Antibody edits against a thioesterase family protein

The target, a thioesterase family protein: MARLALTLPDCNLFSTELPVRIRDINYGQHLSNDALMAMLHEARMQWLQSQGFESELRIGDKGLIMADAAIVFGNEAFYGDVLRIRLGAAEISRASFELYYDVSQQTRTIAQAKTTMVAYDYQRQQICSLPPALRTALERQGLEK

The starting antibody Fv, numbered sequentially along each chain: VH: QVQLQESGPGLVKPSETLSLTCTVSGFSLRGAEWHWVRQAPGKGLEWLGVIINIRLTVYNTPFTSRLTISVDTSKNQFSLKLSSVTAADTAVYYCARDTYDGLDHWGQGTLVTVSS VL: EIVLTQSPDFQSVTPKEKVTITCRASQSVEKELHWYQQKPDQSPKLLIKHVSELASGIPSRFSGSGSGTDFTLTINSLEAEDAATYYCQQSLLMILTFGQGTKLEIK

Here is the predicted structure of the unmutated complex.
Amino acid sequence: MARLALTLPDCNLFSTELPVRIRDINYGQHLSNDALMAMLHEARMQWLQSQGFESELRIGDKGLIMADAAIVFGNEAFYGDVLRIRLGAAEISRASFELYYDVSQQTRTIAQAKTTMVAYDYQRQQICSLPPALRTALERQGLEK
Amino acid sequence: QVQLQESGPGLVKPSETLSLTCTVSGFSLRGAEWHWVRQAPGKGLEWLGVIINIRLTVYNTPFTSRLTISVDTSKNQFSLKLSSVTAADTAVYYCARDTYDGLDHWGQGTLVTVSS
Amino acid sequence: EIVLTQSPDFQSVTPKEKVTITCRASQSVEKELHWYQQKPDQSPKLLIKHVSELASGIPSRFSGSGSGTDFTLTINSLEAEDAATYYCQQSLLMILTFGQGTKLEIK
């Protein structure tokens, strides 16, 4: 299927549903790659807000930066589809974690993705430890919301 | 059960490159921070740098021009290269792991002497 | 850079006495402050994590306290095997720093 392979953890951290809008469609009449990336970002933002954080740029006096990303595309999605995006966390260390995205429609896989997130202290302009509240939120993976 | 072991030459000539490898067993390199720390004879601990999650490196400020930390995931090893060494770089070199709880596993240390 | 300053640099102590070592940070390190014990010719050993949590296998005579910029390591009834050098270390930032060390000797 795809050259890059991702092994997803159990994606029980967060779930949301997002519609594919007409502006998300490319010339080939299906969900564009850019629009998919924007939907991943939206899902991540919704998760952070569900945990009481203002945004990925403001988790207390710290933030998150992205060190890398990988996306594996599956089935196409079309205007009017409602996509389920499930998040999972893995490889949680003192300053970083990997966030996984399982994008599906019913039983069809639309995409799978990974972003490596790193805590950052903007005031000191340096990578720092994950804020304790964020670590607690990550360690609650597997509990229903 | 996690074990770290440093290996490499114990003697390096001035101006050459010091090269060490840390072999890790009982834990995959992914998902942790892998640190290098040194201790000159009779002195305190000096942090050199880290590789985070096999990808991101951060070096202590005095070493940014001379230090390289790298990984070999197939051998579950990470390595240190320190270029342009002088007698001031004579020290015991340790590798260590951090997952959250401080540097919780250390290698036994290896003495590297910089001498003509 | 966060500088950690320990006090005292050296202390000669009698077994069964209470020993206090302090660590002062130049900036708040919140609760990201750890203590290590290093015996002669050995690797450092994690003693206390996150200010006050004993590492696995560490005797209860060791304790830690403090917050922000001022931290204390206490040994409540010193034993002969506690002769070592003790280091504090901050991990709030990725560039880690150690205190200069406190050497304890037994009289």

All structures, and all judgments of whether an edit helps, harms or preserves binding, are computed rather than measured.

Step 1. Problem: What do heavy R55N and light M94L do to the starting design? Solution: The pair ranks far lower and is dropped. Heavy N55 offers target D68 a hydrogen bond in place of packing and a salt bridge. Light L94 still holds target I127 but leaves target R94, and light I95 loses target Q126. Neither edit can be blamed alone.

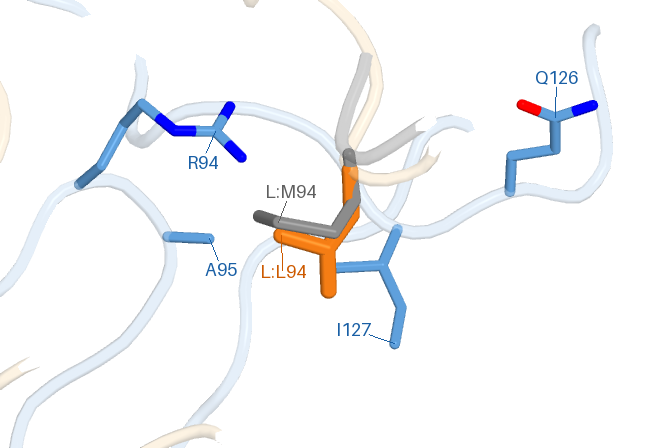
Light M94L beside target R94, Q126 and I127, with the old side chain gray, the new one orange and target residues blue. Here and below, any dashes link polar atoms that lie close in one sampled model; only those that persist from model to model count as bonds in the text.

Step 2. Problem: How does light L93Q fare? Solution: It is predicted to bind far worse, so the start remains the working design. The leucine lies against target R124 and Q126, whereas the variant cannot be placed reliably. A nonpolar side chain probably suits the carbon stems of these residues better.

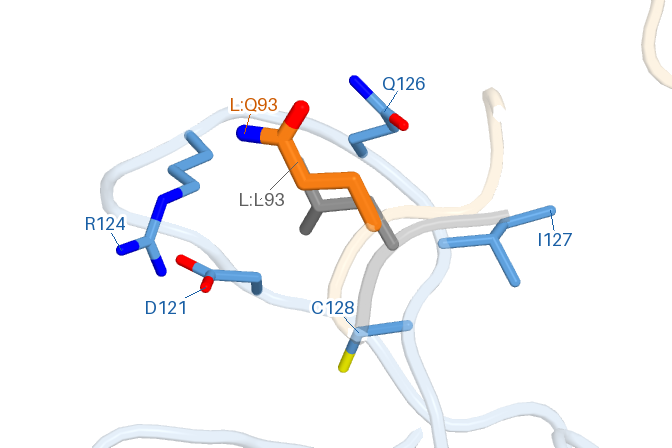
Light L93Q, overlaid on the earlier pose, near target D121, R124 and Q126.

Step 3. Problem: What follows from heavy T99K with light I95P? Solution: Together they are predicted to strengthen binding, and both enter the working design. Heavy K99 preserves the backbone hydrogen bond to target R94. Light P95 gives up a backbone hydrogen bond and most packing with target Q126, while light L93 gains target D121. Other contacts also disappear, so the gain has no clear structural explanation.

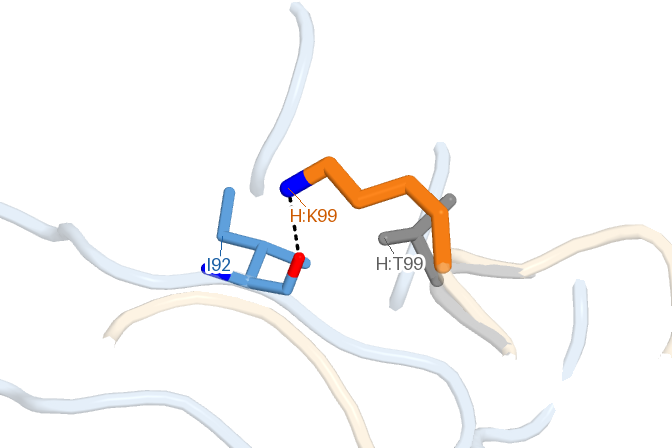
Heavy T99K beside target I92.

Step 4. Problem: What is the effect of light E30I? Solution: It is computed to be strongly unfavorable and is discarded. The glutamate forms a salt bridge with target K62, and the isoleucine variant has no dependable pose. That bridge seems to matter more than any repulsion from nearby target D61.

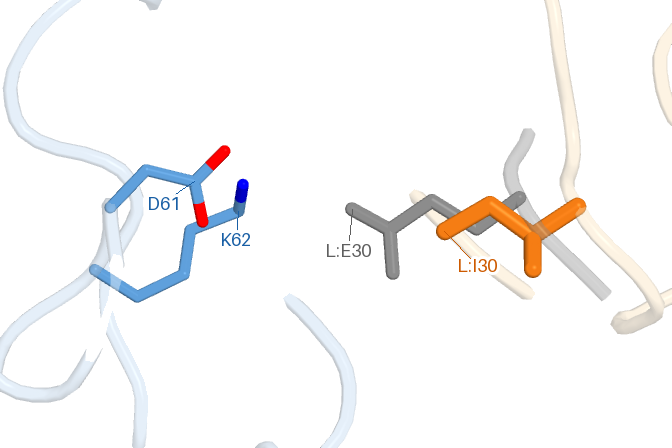
Light E30I beside target D61 and K62.

Step 5. Problem: How does heavy E33K compare with the working design? Solution: It ranks far lower and is dropped. The glutamate rests against target R94 and pairs with its charge. The variant's placement is uncertain, but a lysine here would plausibly repel that arginine.

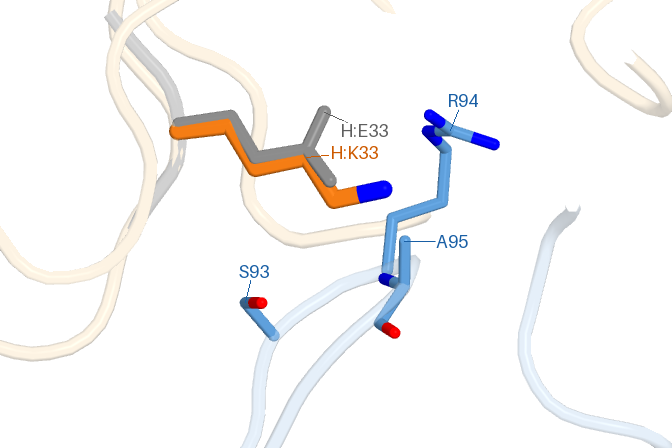
Heavy E33K, overlaid on the earlier pose, near target S93, R94 and A95.

Step 6. Problem: What happens with light S28T and light L92F? Solution: They are predicted to weaken binding greatly, and neither is kept. Light position 28 loses its backbone hydrogen bond to target R124. Light position 92 loses its backbone pairing with target S129 and merely grazes the surface. The larger side chains may displace these loops, though their separate effects are unknown.

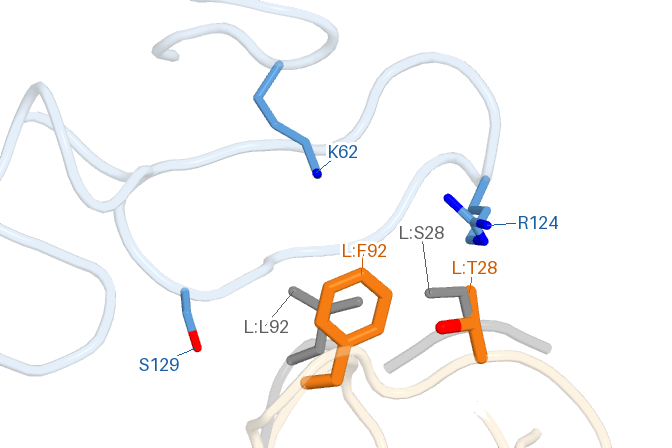
Light L92F and S28T with target K62, R124 and S129.

Step 7. Problem: Where does light P95F rank? Solution: It ranks about level, so proline stays. Phenylalanine restores packing and a backbone hydrogen bond with target Q126, which proline only brushes, but light L93 loses target D121. This position appears to accept quite different side chains.

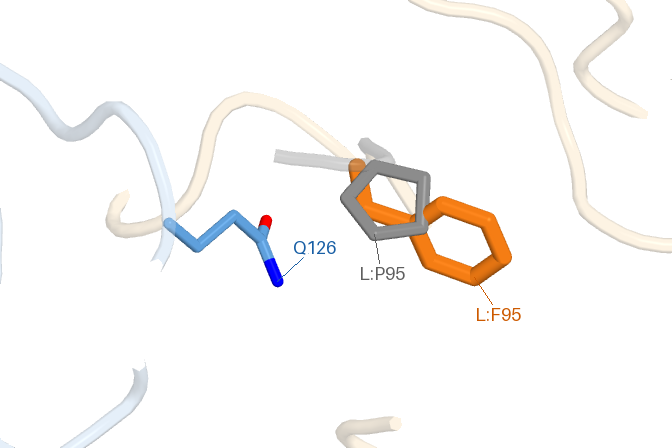
Light P95F beside target Q126.

Step 8. Problem: What do heavy I52T and light L93I do together? Solution: The variant is predicted to bind far worse and is set aside. Light I93 keeps the leucine's partners, target D121, R124 and Q126. Heavy position 52 loses its faint contact with target S93 and S96, while heavy N53 and R55 lose their bonds to target E98 and D68, respectively. A disturbed heavy CDR2 loop is one possible cause, but neither edit is tested alone.

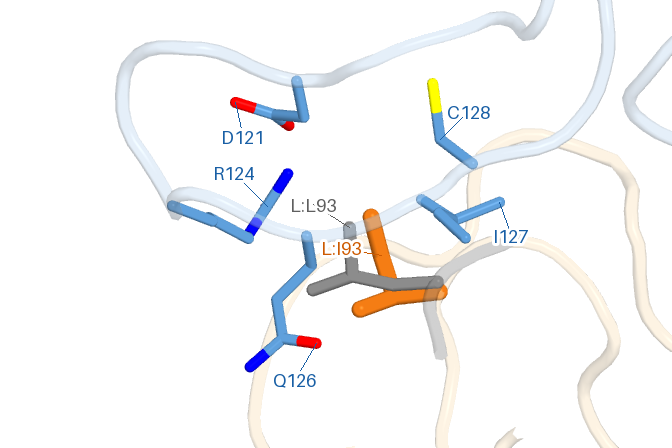
Light L93I among target D121, R124 and Q126.

Step 9. Problem: What does heavy N53K change? Solution: Predicted binding is essentially unchanged, and asparagine stays. Lysine exchanges a hydrogen bond to target E98 for bonds to target S93, S96 and the E91 backbone, along with broad packing. Meanwhile heavy R30 and G31 lose their hold on target E91, which may cancel the gains.

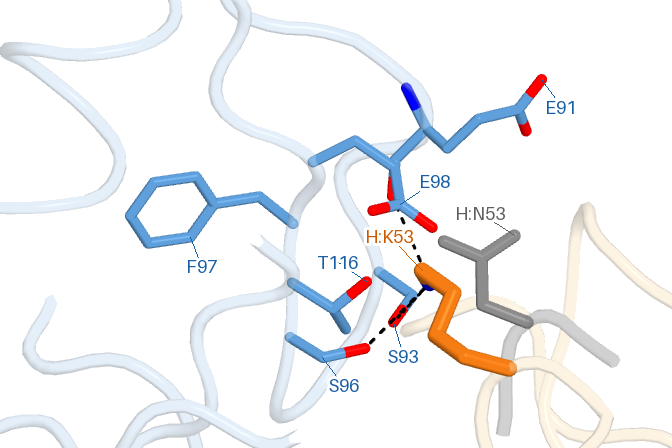
Heavy N53K with target E91, S93, S96 and E98.

Step 10. Problem: How does the design respond to light S91K? Solution: The edit is computed to be highly unfavorable and is rejected. Serine sits against target R94 and bonds to it through its own backbone. No trustworthy pose emerges with lysine, whose length and positive charge probably fit poorly beside that arginine.

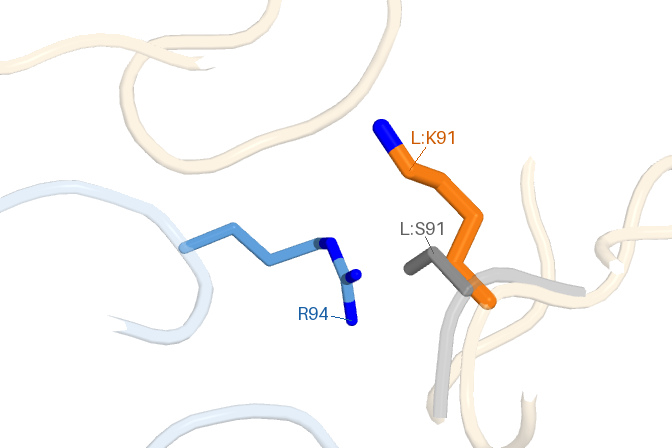
Light S91K beside target R94.

Step 11. Problem: What comes of heavy R55V? Solution: It ranks higher and joins the working design. Arginine forms a salt bridge with target D68 but also lies near the positive target K114. Valine packs against target A67 and D68, and heavy I52 reaches target I127. Compact nonpolar packing and relief of repulsion may outweigh the bridge, whose loss alone is therefore unlikely to explain step 1.

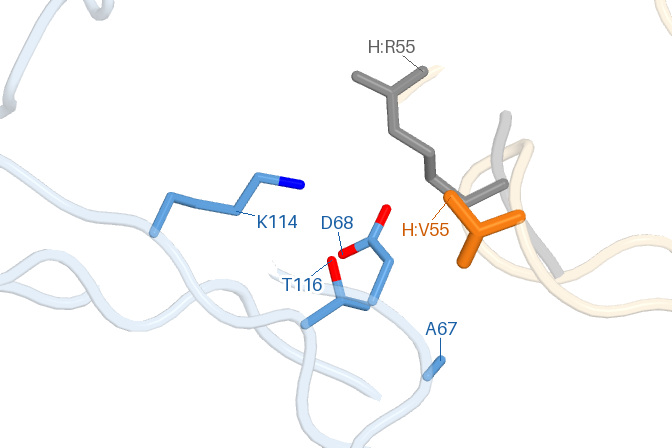
Heavy R55V with target A67, D68 and K114.

Step 12. Problem: How does heavy E33D fare? Solution: It is predicted to bind better and is carried forward. The shorter acid gives up packing and a salt bridge with target R94, and forms hydrogen bonds to target S93 and the A95 backbone. Nearby, heavy I52 meets target A95, and heavy N53 switches from target E98 to S96 and the E91 backbone. A closer fit to this target segment may explain the gain.

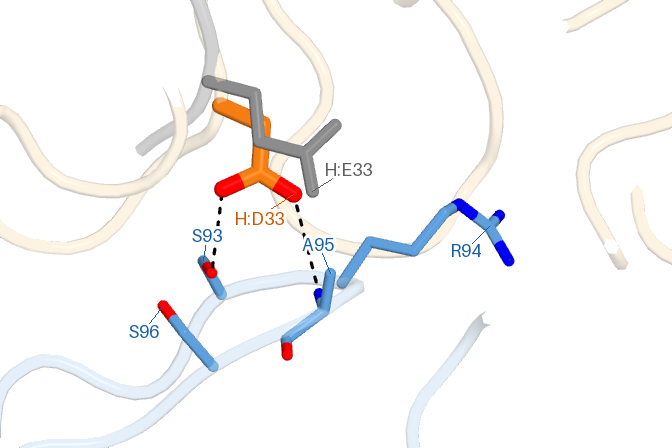
Heavy E33D with target S93, R94, A95 and S96.

Step 13. Problem: What is the result of heavy D33E with heavy Y100H? Solution: The pair ranks lower and is not kept. Glutamate recovers the salt bridge to target R94 but undoes the neighboring gains of step 12, so it probably contributes to the decline. Heavy H100 still lies against target R94 and R135 but lacks the tyrosine's backbone hydrogen bond to R94; its own effect is unresolved.

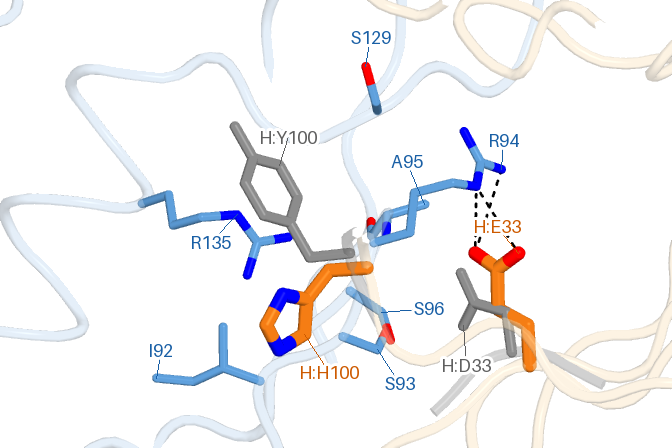
Heavy Y100H and D33E with target S93, R94, A95 and R135.

Step 14. Problem: What does heavy G31I do? Solution: It is predicted to weaken binding sharply, so glycine remains. Glycine only skims target E91, I92 and S93. Isoleucine packs against target E91, but heavy R30 and N53 lose contacts with that residue, and heavy I52 leaves target A95. The added bulk may push its neighbors out of place.

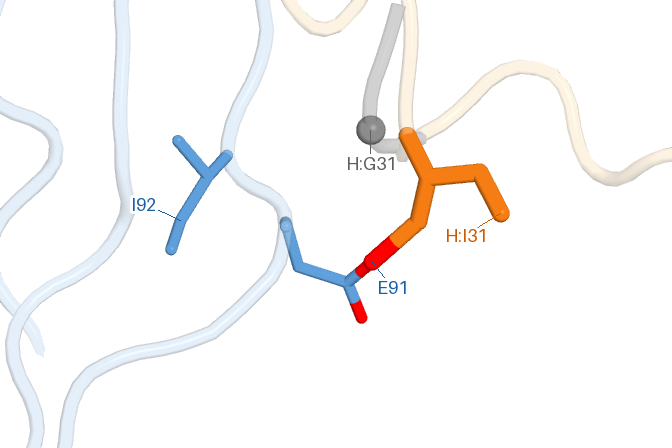
Heavy G31I beside target E91 and I92.

Step 15. Problem: Where do light V51A and light L96F leave the design? Solution: The pair is computed to be roughly neutral and is not adopted. Light position 51 makes no lasting target contact with either side chain. Light F96 adds packing against target R94, and light S91 gains a hydrogen bond to it, yet these contacts bring no evident benefit.

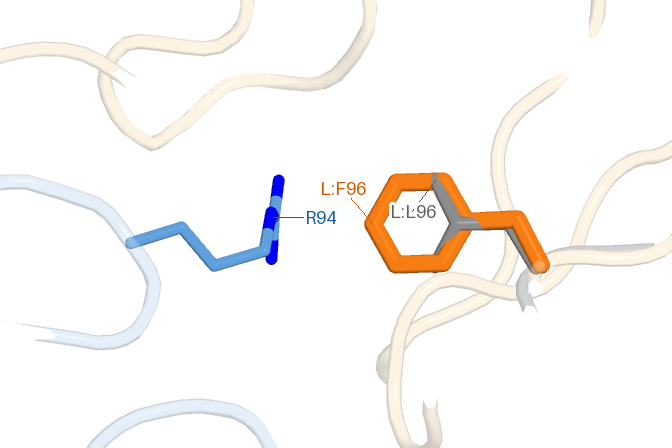
Light L96F beside target R94.

The best design carries heavy E33D, R55V and T99K with light I95P. It is predicted to bind far better than the start, with a confidently modelled interface.

Its sequence: VH: QVQLQESGPGLVKPSETLSLTCTVSGFSLRGADWHWVRQAPGKGLEWLGVIINIVLTVYNTPFTSRLTISVDTSKNQFSLKLSSVTAADTAVYYCARDKYDGLDHWGQGTLVTVSS VL: EIVLTQSPDFQSVTPKEKVTITCRASQSVEKELHWYQQKPDQSPKLLIKHVSELASGIPSRFSGSGSGTDFTLTINSLEAEDAATYYCQQSLLMPLTFGQGTKLEIK

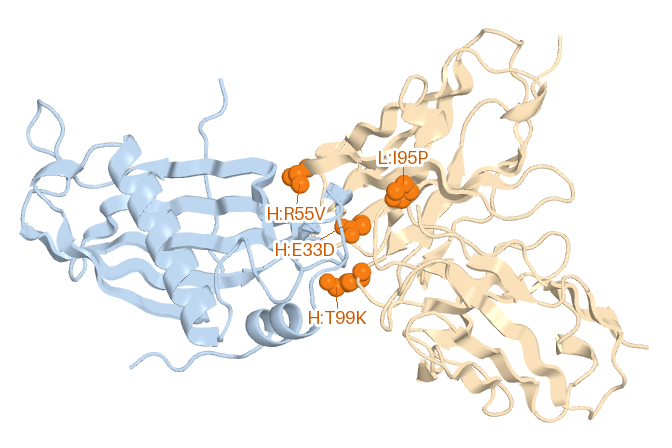
The whole final complex, with the target pale blue, the binder pale orange and side chains that differ from the start as orange spheres.

The predictions favor a binder that surrounds target R94 with acids at heavy 98 and light 32, tyrosine at heavy 100 and a small serine at light 91. Alongside, they prefer a short acid at heavy 33 for target S93 and A95, and glutamate at light 30 for target K62. Nonpolar side chains carry much of the rest: heavy V55 against target A67, heavy I52, L56 and V58 and light M94 around target I127, and light L93 against target R124 and Q126. The backbones of light L92 and M94 pair with target S129 and I127.

The predictions disfavor lysine at heavy 33 or light 91, bulk at heavy 31, a polar replacement at light 93 and a nonpolar one at light 30. Heavy 53 and light 95 look more tolerant. Added contacts are not expected to help when they cost neighboring residues their own hold on the target.